Client: A tyrosine sits on a strand of our target, an ACT domain-containing protein from Anaeroplasma, with a methionine and a phenylalanine in the same site. How does our 94-residue minibinder meet it?

Target: MIVNQLAIYTQNDKGNVYNILKILGDKKINIVSLNLADTEDFGILRLITEDNKAAQKALTDEGYMTTLTDLLSIMVKNEPGDLEKILKKLADAKVNIEYIYSYSKDGYTYILIKTDDLEATRKILE

Starting binder: PSKEEEKKERLRKFVKDLLDILLNVLERLRERSDTDKKEIEEHLKKAKEYKEELENTDSSKDDSIRKKVFKVMNKVAEKYPDAGLIEKIEKAFQ

The predicted pose of the binder on its target:
Amino acid sequence: MIVNQLAIYTQNDKGNVYNILKILGDKKINIVSLNLADTEDFGILRLITEDNKAAQKALTDEGYMTTLTDLLSIMVKNEPGDLEKILKKLADAKVNIEYIYSYSKDGYTYILIKTDDLEATRKILE
Amino acid sequence: PSKEEEKKERLRKFVKDLLDILLNVLERLRERSDTDKKEIEEHLKKAKEYKEELENTDSSKDDSIRKKVFKVMNKVAEKYPDAGLIEKIEKAFQ
């Protein structure tokens, strides 16, 4: 399945993540998943929300740089070995994983993967 | 206080790096035959103005300049997603 991610590019200053989340909370936009990829001075806050377009507008209105990016979402039953099998297929096919993270909802785990070619990656995992 | 000044210097470097990326992308877009040349020239004028403003004002304006730069970057990324702007930003953040 393809899901859409909202990425926010920010300087790593104390309180910036809180400020972003407060803006979304004030607009009543639920956050499904959050990942922060950062260096000493900069960061990319990666969100899955229930309304990415509204979230994007709210944040760009406040002066943040944002993008919308498609990810591959794979539902797993959270049993031993399920994720390992998926990653082995990708490694055997020499797929470059740019980043990977997960969230859990209603007893299921969703693995979110960014690659250079999501459709090709999806076919490998079929 | 020295930590405060280090933060101001890092913000200034961050904004300068963003401007360098934006100018590079805009100059490449200006050379493409399939782009809106008037709009790109307007973005170039703004980016050059912001770079000059960054160089000629004290650090108190740096966050305001960052917001202006992001506003242009958002517009360019939306209209020209194949120009590599997002990739350059993400590579610079790694």

Consultant: Every structure and outcome here is computed, and none comes from an assay. In binder helix 4, I89, E90 and F93 gather around that tyrosine, target Y9. Helix 3 covers target M65, while helix 1 reaches target Q11, D41 and F42.

Client: What happens to binding in the K7R, F14H, M73G mutant?

Consultant: It likely goes down, so the start remains the incumbent. In helix 1, K7 grazes target D13 and F14 rests on target Q11 and F42; in helix 3, M73 meets target M65. The mutant has no reliable pose. Histidine and glycine plausibly give up nonpolar packing, and glycine may loosen the helix.

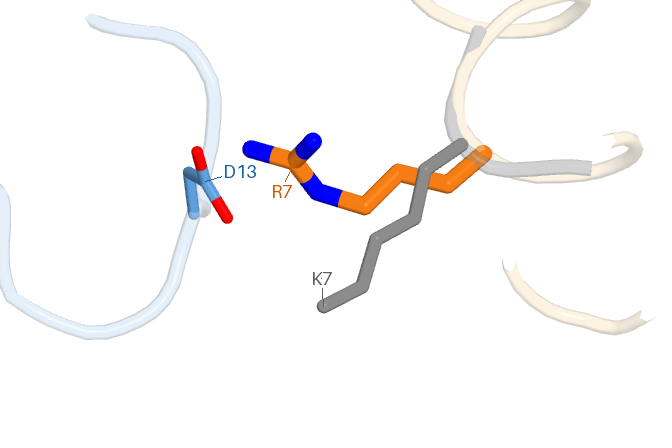
K7R laid onto the earlier pose near target D13, with the old side chain gray, the new one orange and target residues blue. These views use one predicted model apiece and draw its polar contacts as dashes; some don't hold up in repeat predictions, and the text doesn't count them.

Client: Is the K7N, N74Y, Q94S mutant predicted to be the better binder?

Consultant: No, predicted far worse, with its placement uncertain. K7 and the terminal Q94 only brush the target, whereas N74 in helix 3 hydrogen-bonds to the backbone of target Y64 and T66. A bulky tyrosine probably cannot reproduce that amide's geometry.

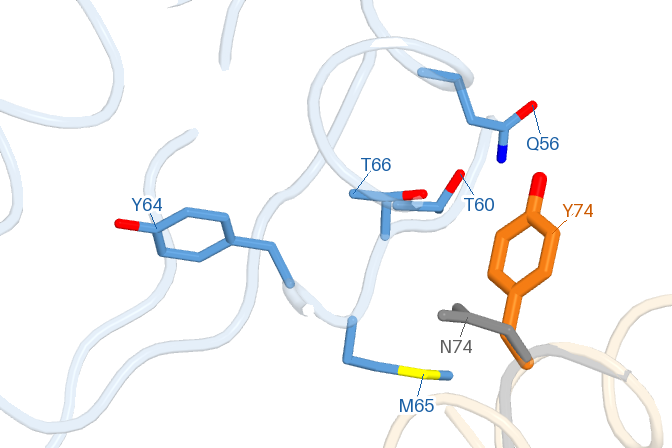
N74Y laid onto the earlier pose beside target Y64, M65 and T66.

Client: Is the effect of F70Y, I86R and E90K on affinity positive, negative, or null?

Consultant: Negative, by prediction, and no dependable pose emerges. F70 in helix 3 lies against target Y64 and M65. In helix 4, I86 touches target T67 and E90 hydrogen-bonds to target Y9. Added positive charge may sit poorly near target R46.

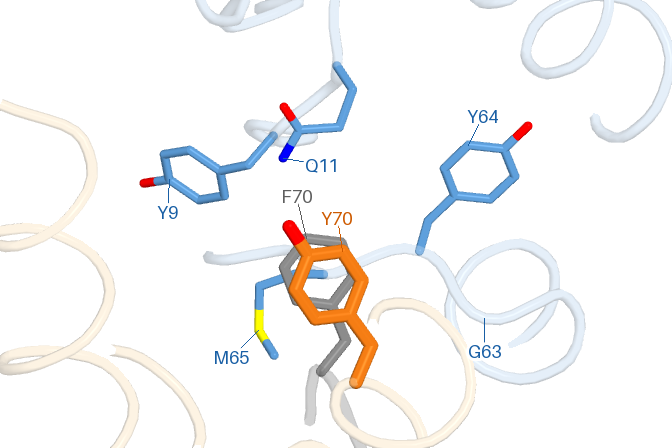
F70Y with target Y9, Y64 and M65.

Client: Could K67E with E90D weaken the interaction?

Consultant: Yes, it likely weakens it greatly, leaving the pose unresolved. K67 in helix 3 skims target E62 and G63, so a glutamate there might be repelled. E90D shortens the acid that reaches target Y9, but its share cannot be separated.

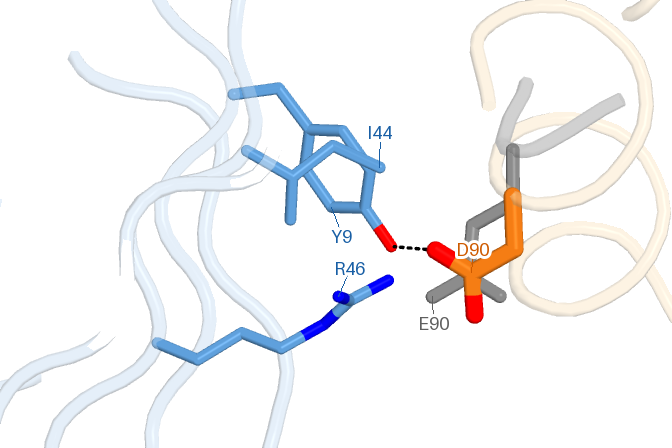
E90D with target Y9, I44 and R46.

Client: What happens to binding with F14M, I89L and F93Y?

Consultant: It likely goes up, and this mutant becomes the incumbent. M14 keeps target F42 but lets go of Q11. L89 touches target M65 as well as Y9, and Y93 retains target Y9, F42 and I44, though not G43. Binder E90 also gains a salt bridge to target R46. The reshaped nonpolar surface may simply fit better.

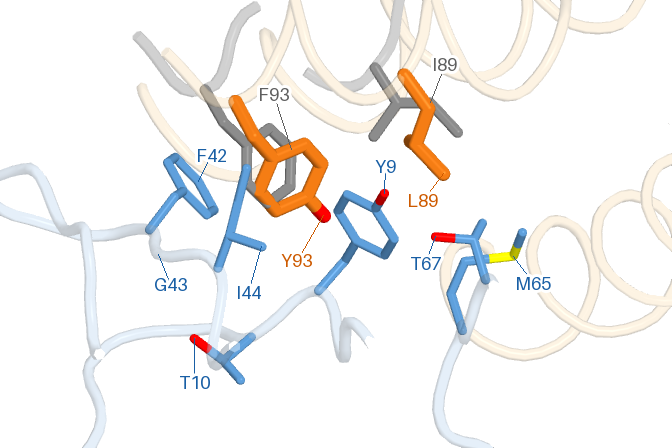
F93Y and I89L with target Y9, F42, I44 and M65.

Client: Do R10F and N74L make a better binder?

Consultant: No, predicted much worse, without a trustworthy pose. R10 in helix 1 forms salt bridges with target E40 and D41, and N74 bonds to the target backbone. Neither nonpolar replacement can supply those interactions, which probably explains the drop.

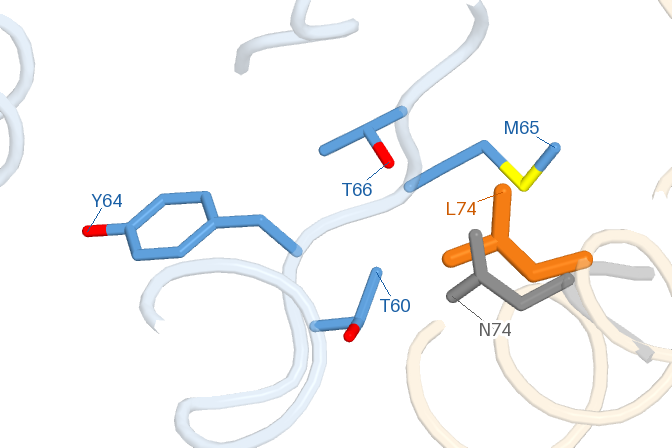
N74L laid onto the earlier pose beside target T60, Y64, M65 and T66.

Client: Is the effect of L11Y, R66L and F70L positive, negative, or null?

Consultant: Strongly negative for predicted affinity, and the mutant cannot be placed reliably. L11 in helix 1 just reaches target Q11 and F42, R66 in helix 3 hydrogen-bonds to target Q11, and F70 covers target M65. The leucines offer neither that bond nor an aromatic face, either of which could matter.

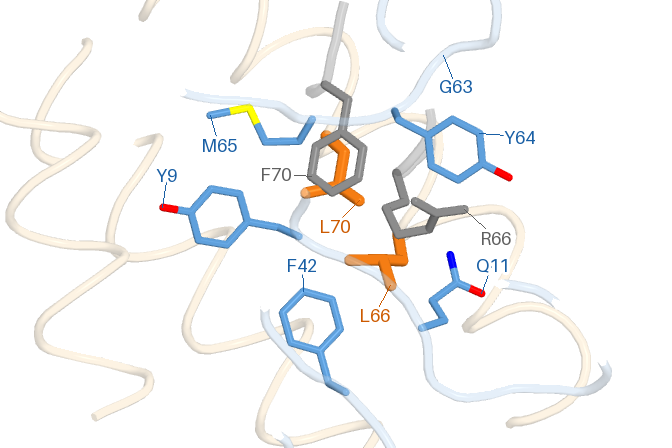
F70L and R66L with target Q11, F42 and M65.

Client: Could K7Q and E90Q weaken the interaction?

Consultant: Yes, they likely do. Q90 still hydrogen-bonds to target Y9, but the salt bridges from binder K7 to target D13 and from binder E90 to target R46 disappear. Although Y93 picks up target G43, neutral amides seem poor substitutes for these charges.

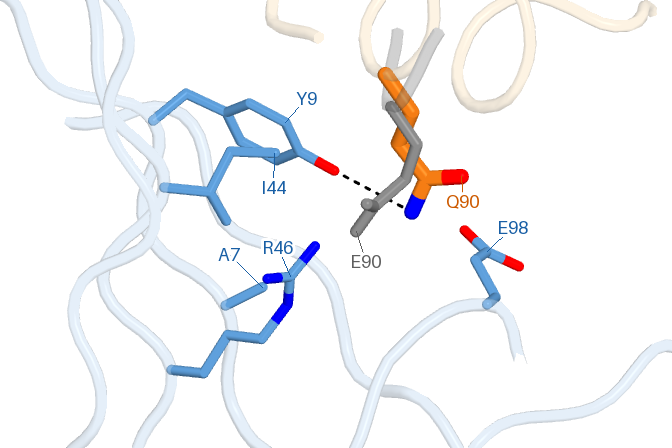
E90Q with target Y9, I44 and R46.

Client: What happens to binding with R10K, D63N and E90Y?

Consultant: It likely falls sharply. K10 preserves the bridges to target E40 and D41, and N63 in helix 3 gains a hydrogen bond to target Q11. However, Y90 leaves target Y9 and R46 for I44 and E98, and binder K7 loses its bridge to target D13. Those losses appear to outweigh the gains.

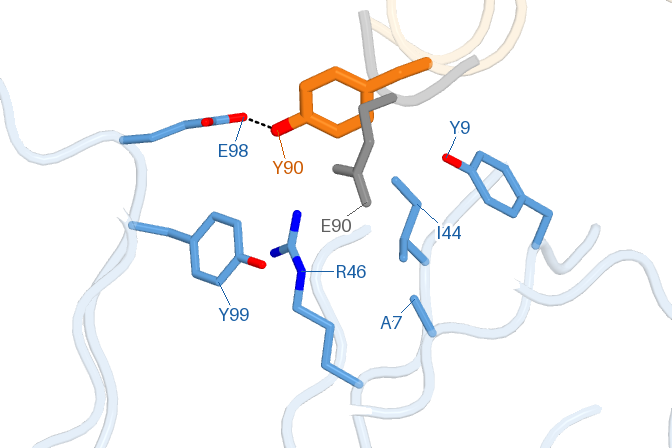
E90Y with target Y9, I44, R46 and E98.

Client: Is the L11A, R66P, F70L mutant predicted to bind better?

Consultant: No, predicted far worse, with no settled pose. The side chains facing target F42 and M65 shrink, and the arginine bonded to target Q11 goes. Proline, lacking a backbone NH, may also disrupt helix 3.

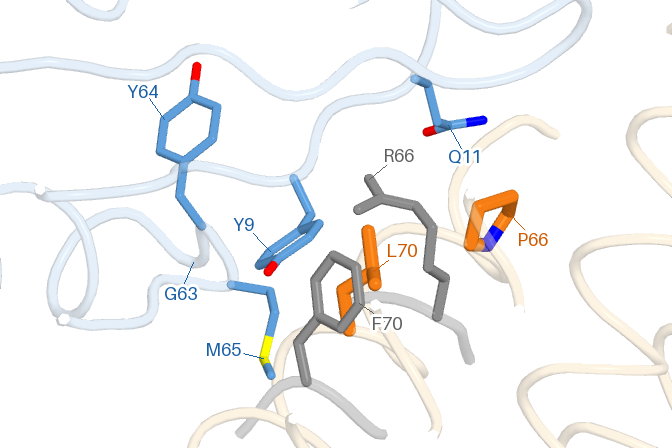
F70L and R66P with target Q11, Y64 and M65.

Client: Which way do M14K, F70K and A77V move affinity, if at all?

Consultant: The computed effect is strongly negative, and the pose is uncertain. M14 and F70 cover target F42 and M65, nonpolar surfaces where lysine's charge is probably costly to bury. A77 in helix 3 hardly meets target M65, and valine suits helices less well.

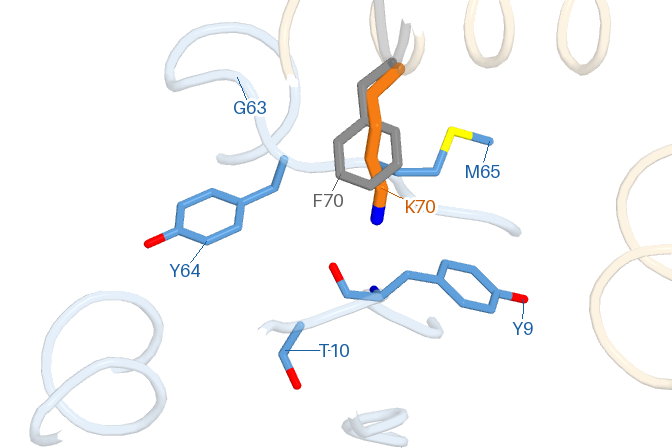
F70K laid onto the earlier pose beside target Y9, Y64 and M65.

Client: Could R66L, F70L and N74F weaken the interaction?

Consultant: Yes, likely by a lot, and no convincing pose remains. Helix 3 gives up the groups that bond to target Q11 and the backbone of target Y64 and T66, along with F70's ring on target M65. Hydrophobic bulk alone seems inadequate here.

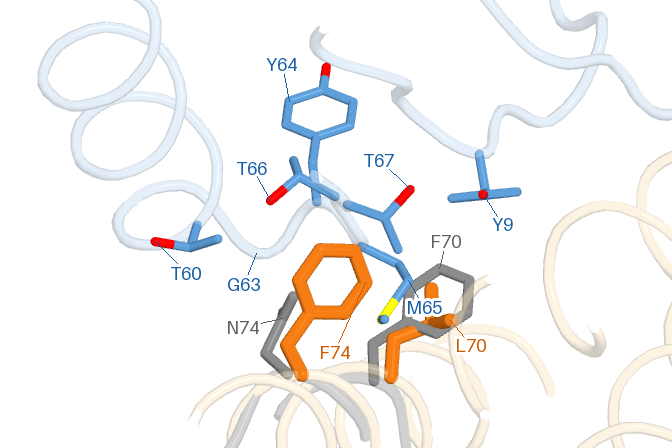
N74F and F70L laid onto the earlier pose beside target T60, Y64, M65 and T66.

Client: What happens to binding with I86N and E90D?

Consultant: It likely goes up, making this the incumbent. N86 stays against target T67 and adds a hydrogen bond to T69. D90 keeps the bond to target Y9 and the bridge to R46, while its packing shifts from Y9 to I44. Aspartate is therefore acceptable here, suggesting that its earlier result reflects K67E or the different background.

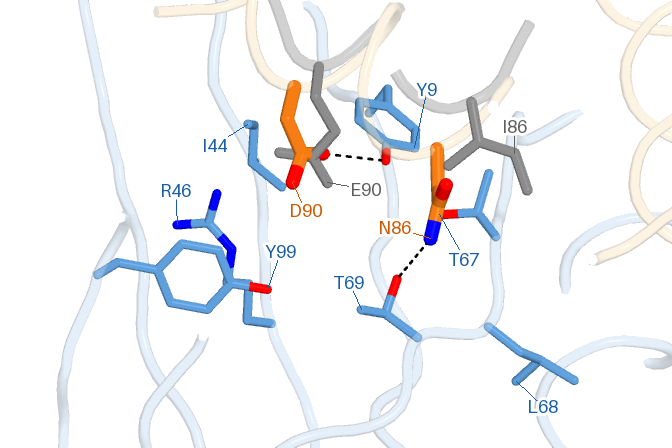
E90D and I86N with target Y9, I44, R46, T67 and T69.

Client: Is the L11F, L54F, N86P mutant predicted to be the better binder?

Consultant: Yes, predicted better, and it takes over as incumbent. F11 settles against target Q11 and F42, which leucine only grazes. Position 54 in helix 2 has no lasting target contact either way. P86 keeps target T67 without the bond to T69, and binder R66 loses its bond to target Q11. The added packing may compensate, though no change is isolated.

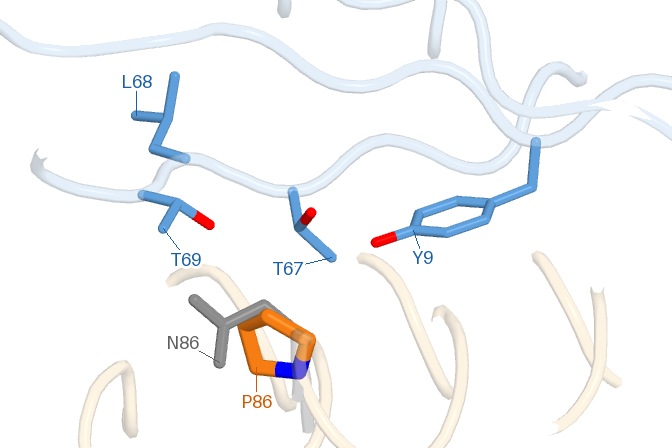
N86P with target T67, L68 and T69.

Client: Is the effect of F70I, P86S and E87Y positive, negative, or null?

Consultant: Very negative for modelled affinity, with the docking in doubt. The changes remove the rings lying on target M65 and T67, plausibly loosening both patches. E87 in helix 4 has no stable target partner, so contacts cannot explain its part.

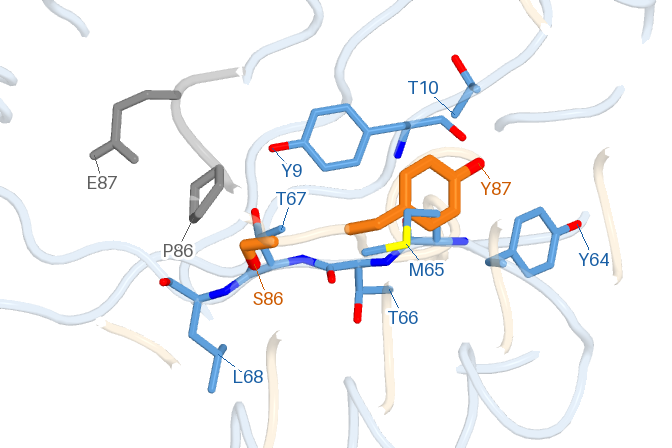
P86S and E87Y laid onto the earlier pose beside target M65, T66 and T67.

Client: Could K7Q, R66K and Y93K weaken the interaction?

Consultant: Yes, it likely weakens severely. Positions 7 and 66 lose only glancing contacts, but K93 abandons target Y9, F42 and I44 and merely brushes E40. Binder R10 loses its salt bridges, F11 leaves target F42, and binder D17 approaches the like-charged target D41. Despite new packing by binder M14 and L89, removing the ring may unsettle the whole patch.

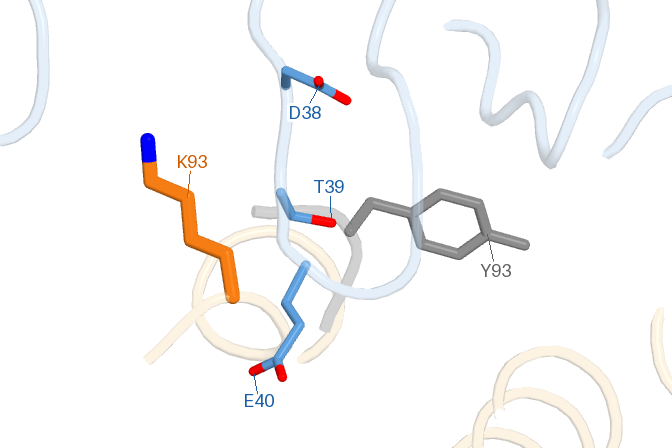
Y93K near target D38, T39 and E40, with the old binder laid onto the new pose.

Client: What happens to binding with R10H, M14V and L89W?

Consultant: It likely drops steeply, and the binder sits differently. H10 trades target E40 and D41 for N19, I23, E62 and Y64, while V14 moves from target F42 to G63 and Y64. W89 leaves target Y9 and M65 and scarcely reaches T66 and T67. Lost charge pairing and an oversized ring could both displace it.

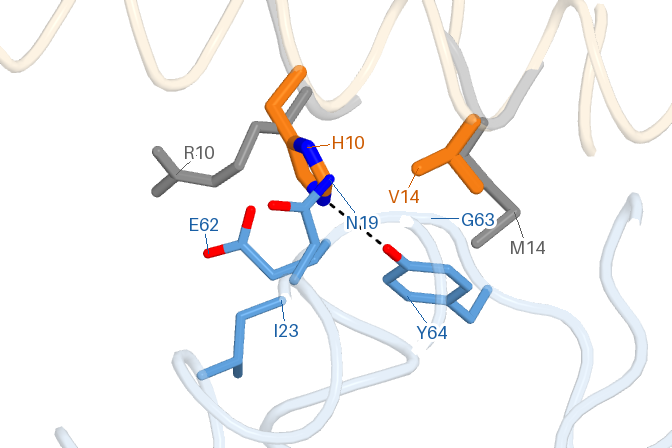
R10H and M14V near target N19, I23, E62 and Y64, with the old binder laid onto the new pose.

Client: Do R10L, M14F and Y93R give a better binder?

Consultant: No, predicted far worse, and the pose is unreliable. Leucine cannot pair with target E40 and D41, and arginine replaces the ring against target Y9, F42 and I44. These seem likelier causes than M14F, which restores the starting residue beside target F42.

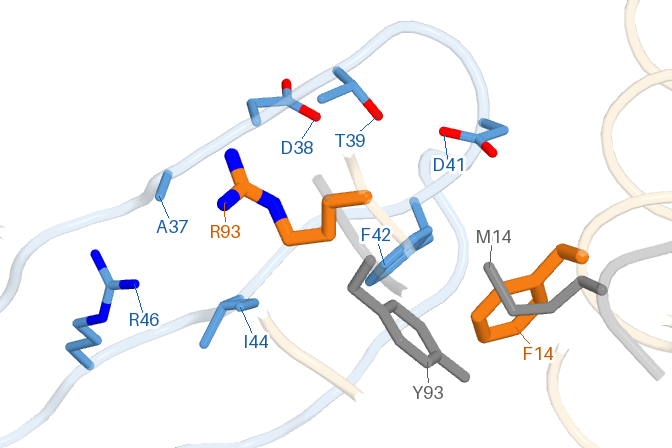
Y93R and M14F with target D41, F42, I44 and R46.

Client: Is the effect of F70Y, N74D and Y93H positive, negative, or null?

Consultant: Predicted affinity is much lower, with no clear placement. Aspartate lacks the amide hydrogens that N74 can donate to the target backbone. The other changes make the rings facing target M65 and Y9 more polar, so all three may contribute.

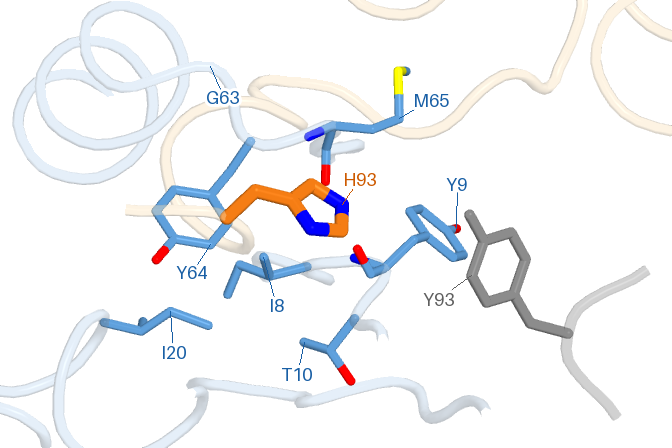
Y93H laid onto the earlier pose, with target Y9, Y64 and M65.

Client: Which design comes out best overall?

Consultant: The incumbent, predicted to bind far better than the start, with a confidently modelled interface. It carries L11F, F14M, L54F, I86P, I89L, E90D and F93Y.

Final binder: PSKEEEKKERFRKMVKDLLDILLNVLERLRERSDTDKKEIEEHLKKAKEYKEEFENTDSSKDDSIRKKVFKVMNKVAEKYPDAGLPEKLDKAYQ

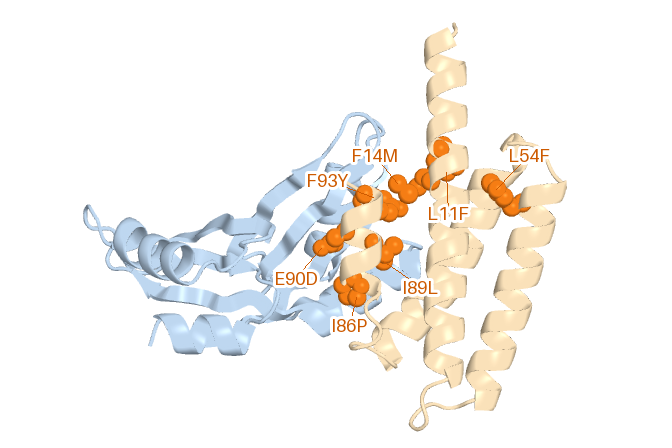
The final complex, with the target pale blue, the binder pale orange and side chains that differ from the start as orange spheres.

Client: So what does this target want from a binder?

Consultant: The predictions favor a nonpolar center with well-placed polar partners, though grouped changes make each position's role an inference. They favor phenylalanine or tyrosine at binder 93 against target Y9, F42 and I44, and leucine at 89 spanning target Y9 and M65. Binder F70 and M73 cover target M65, binder F11 and M14 cover target F42, and position 86 accepts isoleucine, asparagine or proline against target T67.

Around that center, they favor asparagine at 74 for the backbone of target Y64 and T66, an acid at 90 for target Y9 and R46, and a positive residue at 10 for target E40 and D41. They disfavor charges at 14, 70 or 93, replacing F70 or N74, removing the charge at 10 or 90, and putting glycine or proline within helix 3.